Researcher: The target is the flavin reductase (DIM6/NTAB) family NADH-FMN oxidoreductase RutF from Actinophytocola oryzae.

Target sequence: MNAAQLRDFMRSWATGVAVVTALLDGKPVGCTVNAFTSVSLDPPLVLVSLTETSQTLTAIRDNHTFGVNILAENQHHLATHFATTPPAHRFAAVPHELTTGIPTLTDALATLTCSVADTIRVADHVLVFGRPRRHTSPAATTPAILYAGGYRALA

Starting minibinder: NLLDFLDNKDFSPEQKELVQRVGENIKEVKKEKGLDKDPYSDDTIDSIRFAFDMAGFDEDETKEILEHIIDDVKSQ

Predicted structure:
């Protein structure tokens, strides 16, 4: 199986969309992911997968903390923004705050702040395991959903 | 050029806008950092491929689009 075949297979797997955020030299950084999952409820543990060369990963390694910002259905432009805009420009017009020194997106559907529990390098990625610290309750809205190469609304 | 390429493709308006936005972002970074510097950080390449996947481009389309964007940027 090659990369194109795996990509086609993964398009059958519906996901949410999140922005992983961290602090690099006192400035917020972030990138769009869908490689986010719960690992365990007891103990509480989550996982994100980032490329080993990620600026966000560099920030996570420096501070041992990160945020996960789940995006709402009306925020697919924000998902595109954190994927395509040059890293230095990503936060210029995006509402955010520091929650215990961790950047969080104030308009996100829900936010989670984490300390790093462990990291594992696999191929060209690093799996970052997070211990949840603080969260916001979901807003009265629906999440952004990725399925079959596009955004879907919950009907 | 990039506009001519897009005009010859059956892409949605949102897809064309995404491609144009990526091209402009690359030109802006190159202008700020000089002509020969790679405007992409390592997470930017993977993020752009992910954004094109989110917009419904397949792998062949993504490769072709990136080639045209890179050629357009180099032809300045």
């Amino acid at each position: 199986m090659n990369a194109a075949q795996l990509r086609d297979f993964m398009r059958s797997w519906a996901t949410g969309v999140a922005v992983v955020t961290a602090l690099l030299d006192g400035k917020p950084v972030g990138c769009t992911v869908n490689a986010f999952t719960s690992v365990s409820l007891d103990p509480p543990l989550v996982l994100v997968s980032l490329t080993e060369t990620s600026q966000t990963l560099t920030a996570i390694r420096d501070n041992h903390t990160f945020g996960v910002n789940i995006l709402a259905e009306n925020q697919h432009h924000l998902a595109t923004h954190f994927a395509t805009t040059p890293p230095a420009h990503r936060f210029a017009a995006v509402p955010h705050e520091l929650t215990t020194g961790i950047p969080t997106l104030t308009d996100a559907l829900a936010t989670l702040t984490c300390s790093v529990a462990d990291t594992i390098r696999v191929a060209d990625h690093v799996l970052v395991f997070g211990r949840p610290r603080r969260h916001t309750s979901p807003a009265a809205t629906t999440p952004a959903i990725l399925y079959a190469g596009g955004y879907r609304a919950l009907a | 050029n990039l506009l001519d390429f897009l005009d010859n493709k059956d892409f949605s308006p949102e897809q064309k806008e995404l491609v144009q936005r990526v091209g402009e972002n690359i030109k802006e970074v190159k202008k700020e950092k000089g002509l020969d510097k790679d405007p992409y950080s390592d997470d930017t390449i993977d993020s752009i491929r992910f954004a094109f996947d989110m917009a419904g481009f397949d792998e062949d389309e993504t490769k072709e689009i990136l080639e045209h964007i890179i050629d357009d940027v180099k032809s300045q």

Modeller: Every structure here is predicted, and every verdict on binding is computed from those structures rather than measured.

Researcher: Might the binder's D46L variant be expected to bind more poorly than the starting design?

Modeller: Yes, poorer binding is expected. D46, in helix 3, rests against target T51, and with leucine there the binder cannot be placed reliably. This spot may prefer a polar side chain, though without a trustworthy structure that is tentative.

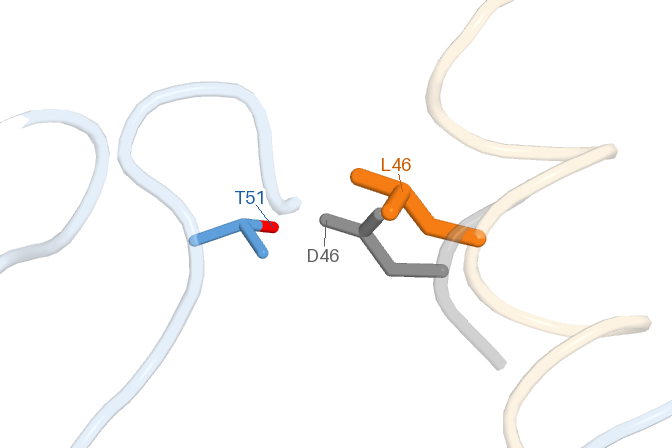
Binder mutation D46L overlaid on the earlier pose near T51, with the old side chain gray, the new one orange and target residues blue. Here and below, any dashes link polar atoms that lie close in one sampled model; only those that persist from model to model count as bonds in the text.

Researcher: Would you expect D53S to destabilise the complex?

Modeller: Yes, the complex is likely destabilised. D53, also in helix 3, forms a salt bridge with target R11. Serine is shorter and uncharged, so it cannot replace that pairing, and the variant has no dependable binding arrangement.

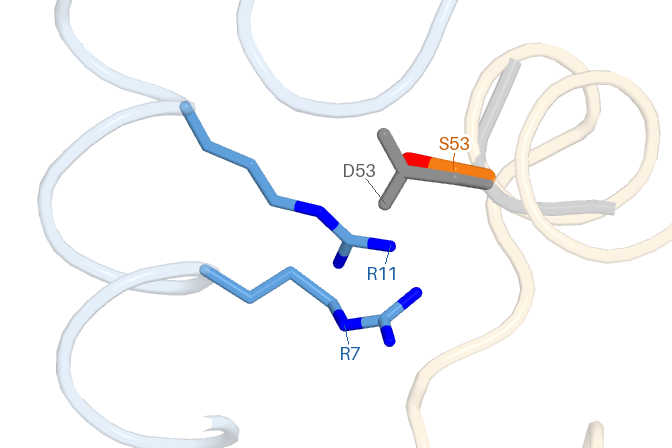
D53S overlaid on the earlier pose, beside target R7 and R11.

Researcher: Does T44Y reduce the binder's affinity?

Modeller: No, predicted affinity rises greatly. T44, in helix 3, has no lasting contact with the target. Tyrosine hydrogen-bonds to the backbone of target T84 and lies against T84, T85, P86 and P87. Binder S47 also gains hydrogen bonds to the target's A83 backbone and R90. The ring probably suits the proline surfaces while the hydroxyl offers a polar anchor. This variant becomes the incumbent, on which the next mutation is made.

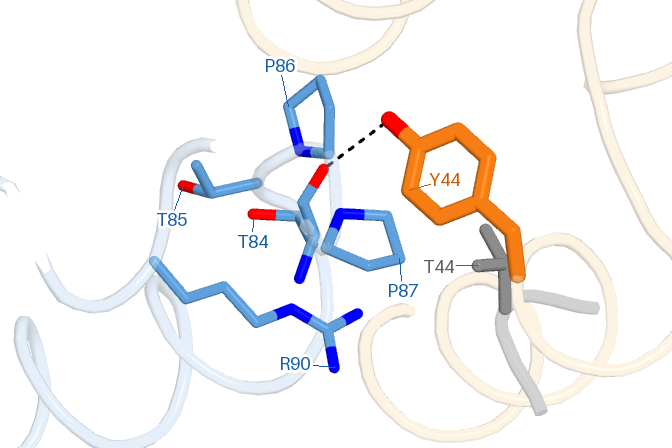
T44Y with target T84 to P87 and R90.

Researcher: Is binding preserved in the Y44M variant?

Modeller: No, it is predicted to fall sharply. Methionine keeps only the contact with target P86, losing the bond to T84, and binder S47 loses its bonds to A83 and R90. A hydrophobic chain alone apparently cannot stand in for the ring and hydroxyl, so tyrosine stays.

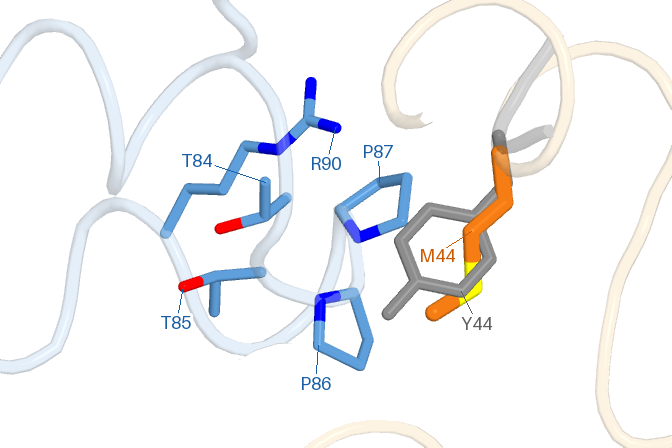
Y44M with target T84 to P87 and R90.

Researcher: True or false: with R21Y, the binder no longer binds as well as the incumbent.

Modeller: True, it is predicted to bind less well. R21, in helix 2, only grazes target T80. Tyrosine gains a hydrogen bond to target T85, but binder S47 loses its bond to R90. The new bond may not repay that disturbance.

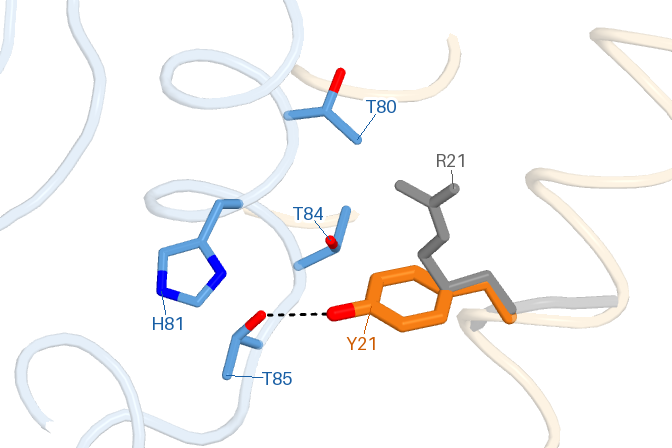
R21Y near target T80, H81, T84 and T85.

Researcher: Claim: the S47W variant is a better binder than the incumbent. Agree or disagree?

Modeller: Disagree; the prediction is far worse. S47, in helix 3, sits against target A83 and hydrogen-bonds to its backbone and to R90. With tryptophan, the binder's position becomes uncertain. The large indole probably cannot fit where serine makes those close polar contacts.

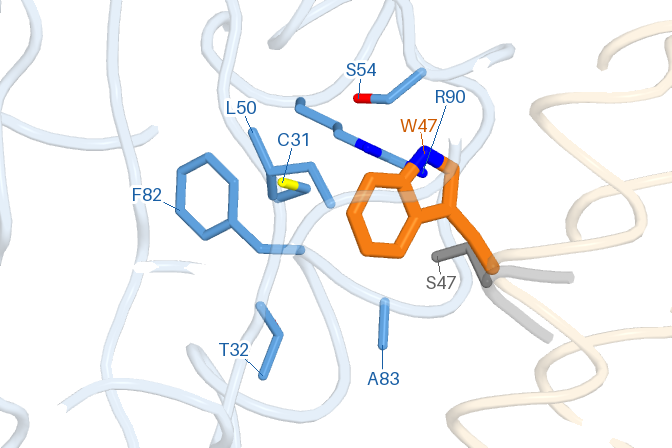
S47W among target residues including T32, F82, A83 and R90.

Researcher: Might D53S be expected to weaken binding now that Y44 is present?

Modeller: Yes, weaker binding is expected here too. In the incumbent, D53 forms salt bridges with target R7 and R11, whereas serine merely brushes G149. Other contacts rearrange: binder F50 gains target L146 and binder M54 gains Y151, but hydrogen bonds from binder S47 and F57 disappear, and D43 switches from target Q55 to T51. Both results suggest that the arginines want a negative partner.

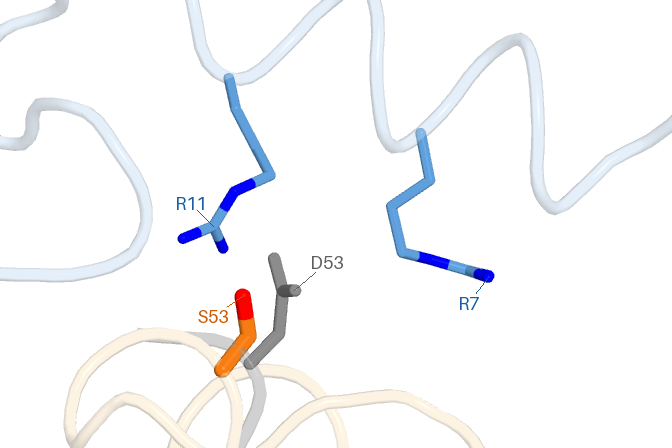
D53S beside target R7 and R11.

Researcher: Would you expect F57Y to destabilise the complex?

Modeller: Yes, it is likely less stable. This binder loop residue hydrogen-bonds to target R11 through its backbone, with either side chain. The added hydroxyl finds no new partner on the target, and the contacts do not explain the decline.

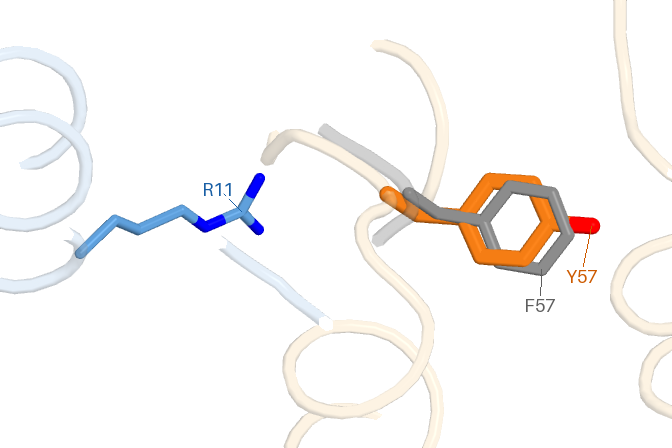
F57Y beside target R11.

Researcher: Does G56L reduce affinity?

Modeller: Yes, predicted affinity decreases. G56, in the same loop, makes a backbone-to-backbone hydrogen bond with target G149. Leucine touches target R11, A148 and G149, but that bond goes, as does the one from binder F57 to R11. A side chain here seems to hinder the close approach that glycine allows.

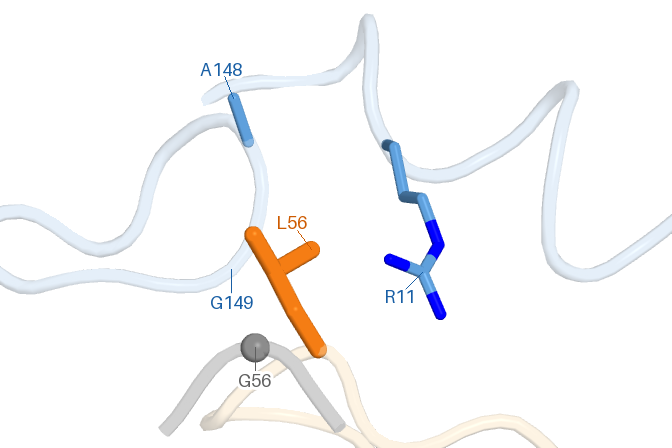
G56L with target R11, A148 and G149.

Researcher: Is binding preserved in the I26M variant?

Modeller: Preserved and improved, according to the prediction. Neither residue at this helix 2 position touches the target consistently, and binder Y44 even loses its packing against T84, so the contacts do not account for the gain. Methionine might adjust how the binder's own helices fit together. The incumbent now carries I26M/T44Y.

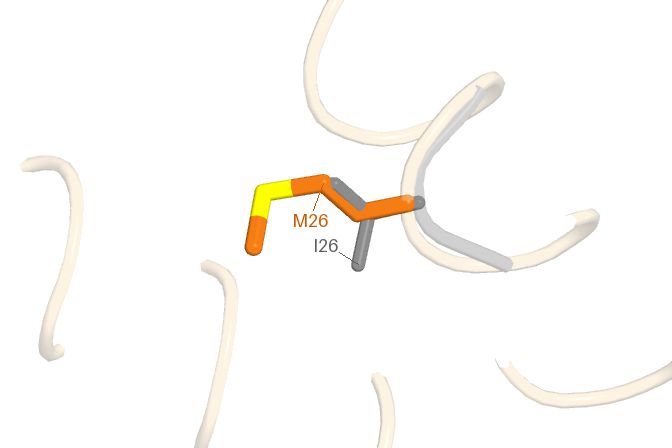
I26M, with no target residue close enough to be drawn.

Researcher: True or false: with F50L, the binder no longer matches the incumbent.

Modeller: True, its predicted binding is weaker. F50, in helix 3, lies across target T32, V33 and N34, which leucine hardly reaches. Binder M54 also loses its backbone hydrogen bond with target G150. The broad aromatic ring probably covers this strand and the adjoining loop better than a smaller branched chain.

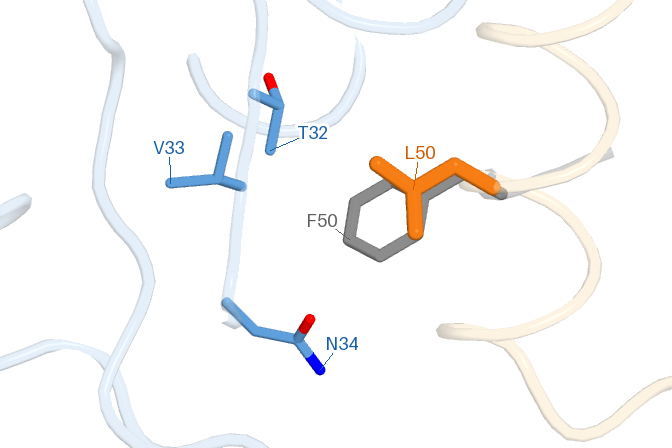
F50L against target T32, V33 and N34.

Researcher: Claim: the Y44D variant binds better than the incumbent. Agree or disagree?

Modeller: Disagree; it is expected to bind much worse. Aspartate holds no stable contact, giving up tyrosine's bond to target T84 and its packing on P86 and P87. Binder D42 and D43 also let go of target T53 and Q55, and new contacts with T51, L146 and Y151 do not compensate. Taken with threonine and methionine, this suggests that the site needs tyrosine's combination of reach, flat surface and hydrogen bonding.

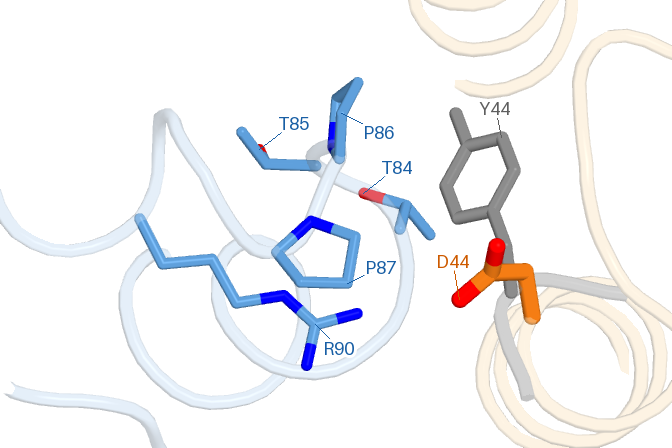
Y44D with target T84 to P87 and R90.

Researcher: Might the N25V variant be expected to bind more poorly?

Modeller: Yes, much poorer binding is expected. N25, in helix 2, hydrogen-bonds to the target's T84 backbone and rests on P86. Valine keeps the proline contact but has no polar group for the bond, which is probably the main cost. Binder I48 gains a contact with T84, while Y44 loses target P87 and M54 loses its bond to G150.

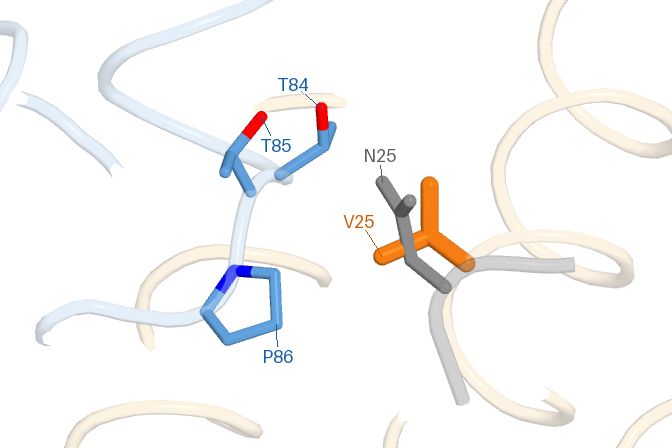
N25V beside target T84, T85 and P86.

Researcher: Would you expect G56W to destabilise the complex?

Modeller: Yes, it is likely destabilised severely. Where glycine bonds to the target's G149 backbone, tryptophan leaves the prediction unable to settle on a bound arrangement. Together with leucine, this implies that the binder's loop has little room for bulk.

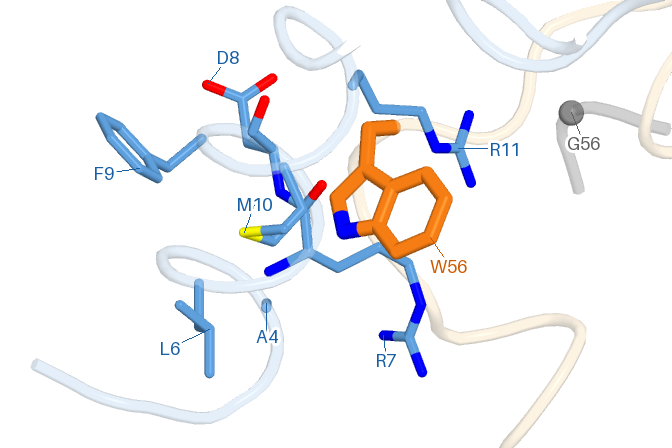
G56W overlaid on the earlier pose, near target residues including R7, M10 and R11.

Researcher: Does E28M reduce affinity?

Modeller: No, predicted affinity increases. E28, in helix 2, makes no persistent contact, whereas methionine settles against target P86 and H89. Binder Y44 also regains its packing on T84. A flexible nonpolar chain probably suits those rings better than a carboxylate. The incumbent is now I26M/E28M/T44Y.

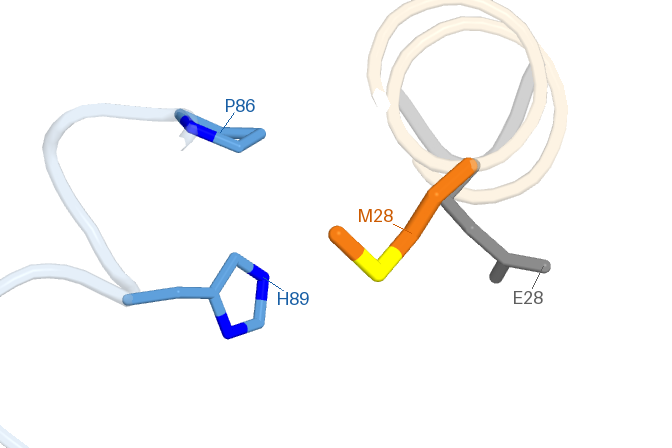
E28M against target P86 and H89.

Researcher: Is binding preserved in the N25R variant?

Modeller: No, the prediction has it reduced. Arginine hydrogen-bonds to target T84 and T85, but gives up asparagine's packing on P86, and binder M28 loses H89. Valine retains the packing and arginine the hydrogen bonding, so asparagine may do best because it supplies both.

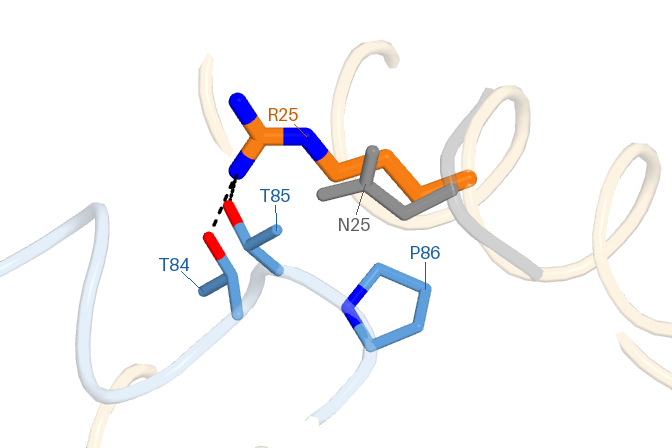
N25R beside target T84, T85 and P86.

Researcher: Which design comes out best overall?

Modeller: I26M/E28M/T44Y, which has a confidently modelled interface and is predicted to bind far better than the starting design.

Final sequence: NLLDFLDNKDFSPEQKELVQRVGENMKMVKKEKGLDKDPYSDDYIDSIRFAFDMAGFDEDETKEILEHIIDDVKSQ

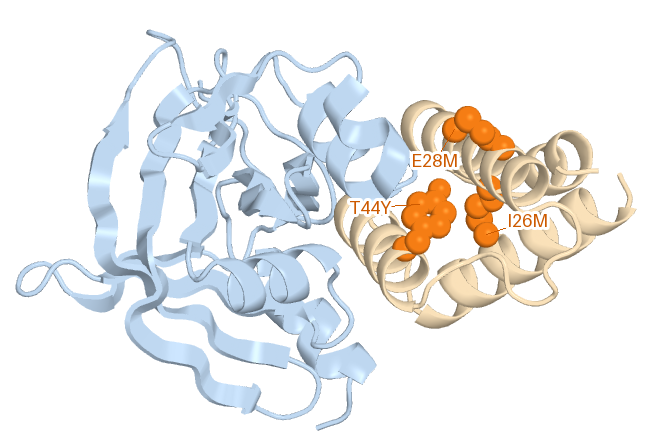
The final complex, with the target pale blue, the binder pale orange and the side chains changed by I26M/E28M/T44Y as orange spheres.

Researcher: What does this target want from a binder?

Modeller: The predictions favor close coverage of the target's stretch from A83 to R90. That means tyrosine at binder position 44, lying on the prolines and bonding to the T84 backbone, with a compact amide at 25, a small polar serine at 47 and methionine at 28 against P86 and H89.

Elsewhere they favor an aromatic ring at binder position 50 over target T32 to N34, a negative charge at 53 facing the target's R7 and R11, and glycine at 56, so that the loop backbone can bond to G149 and R11. Aspartate at 46, which hydrogen-bonds to target T53 in the final design, is preferred to leucine. Methionine at 26, phenylalanine at 57 and arginine at 21 also fare better than the alternatives tried, for less clear reasons.

The changes to avoid, on these predictions, are adding bulk at binder positions 47 or 56, shrinking the aromatic residues at 44 or 50, removing the charge at 53, and accepting a new contact at the cost of established hydrogen bonds or packing.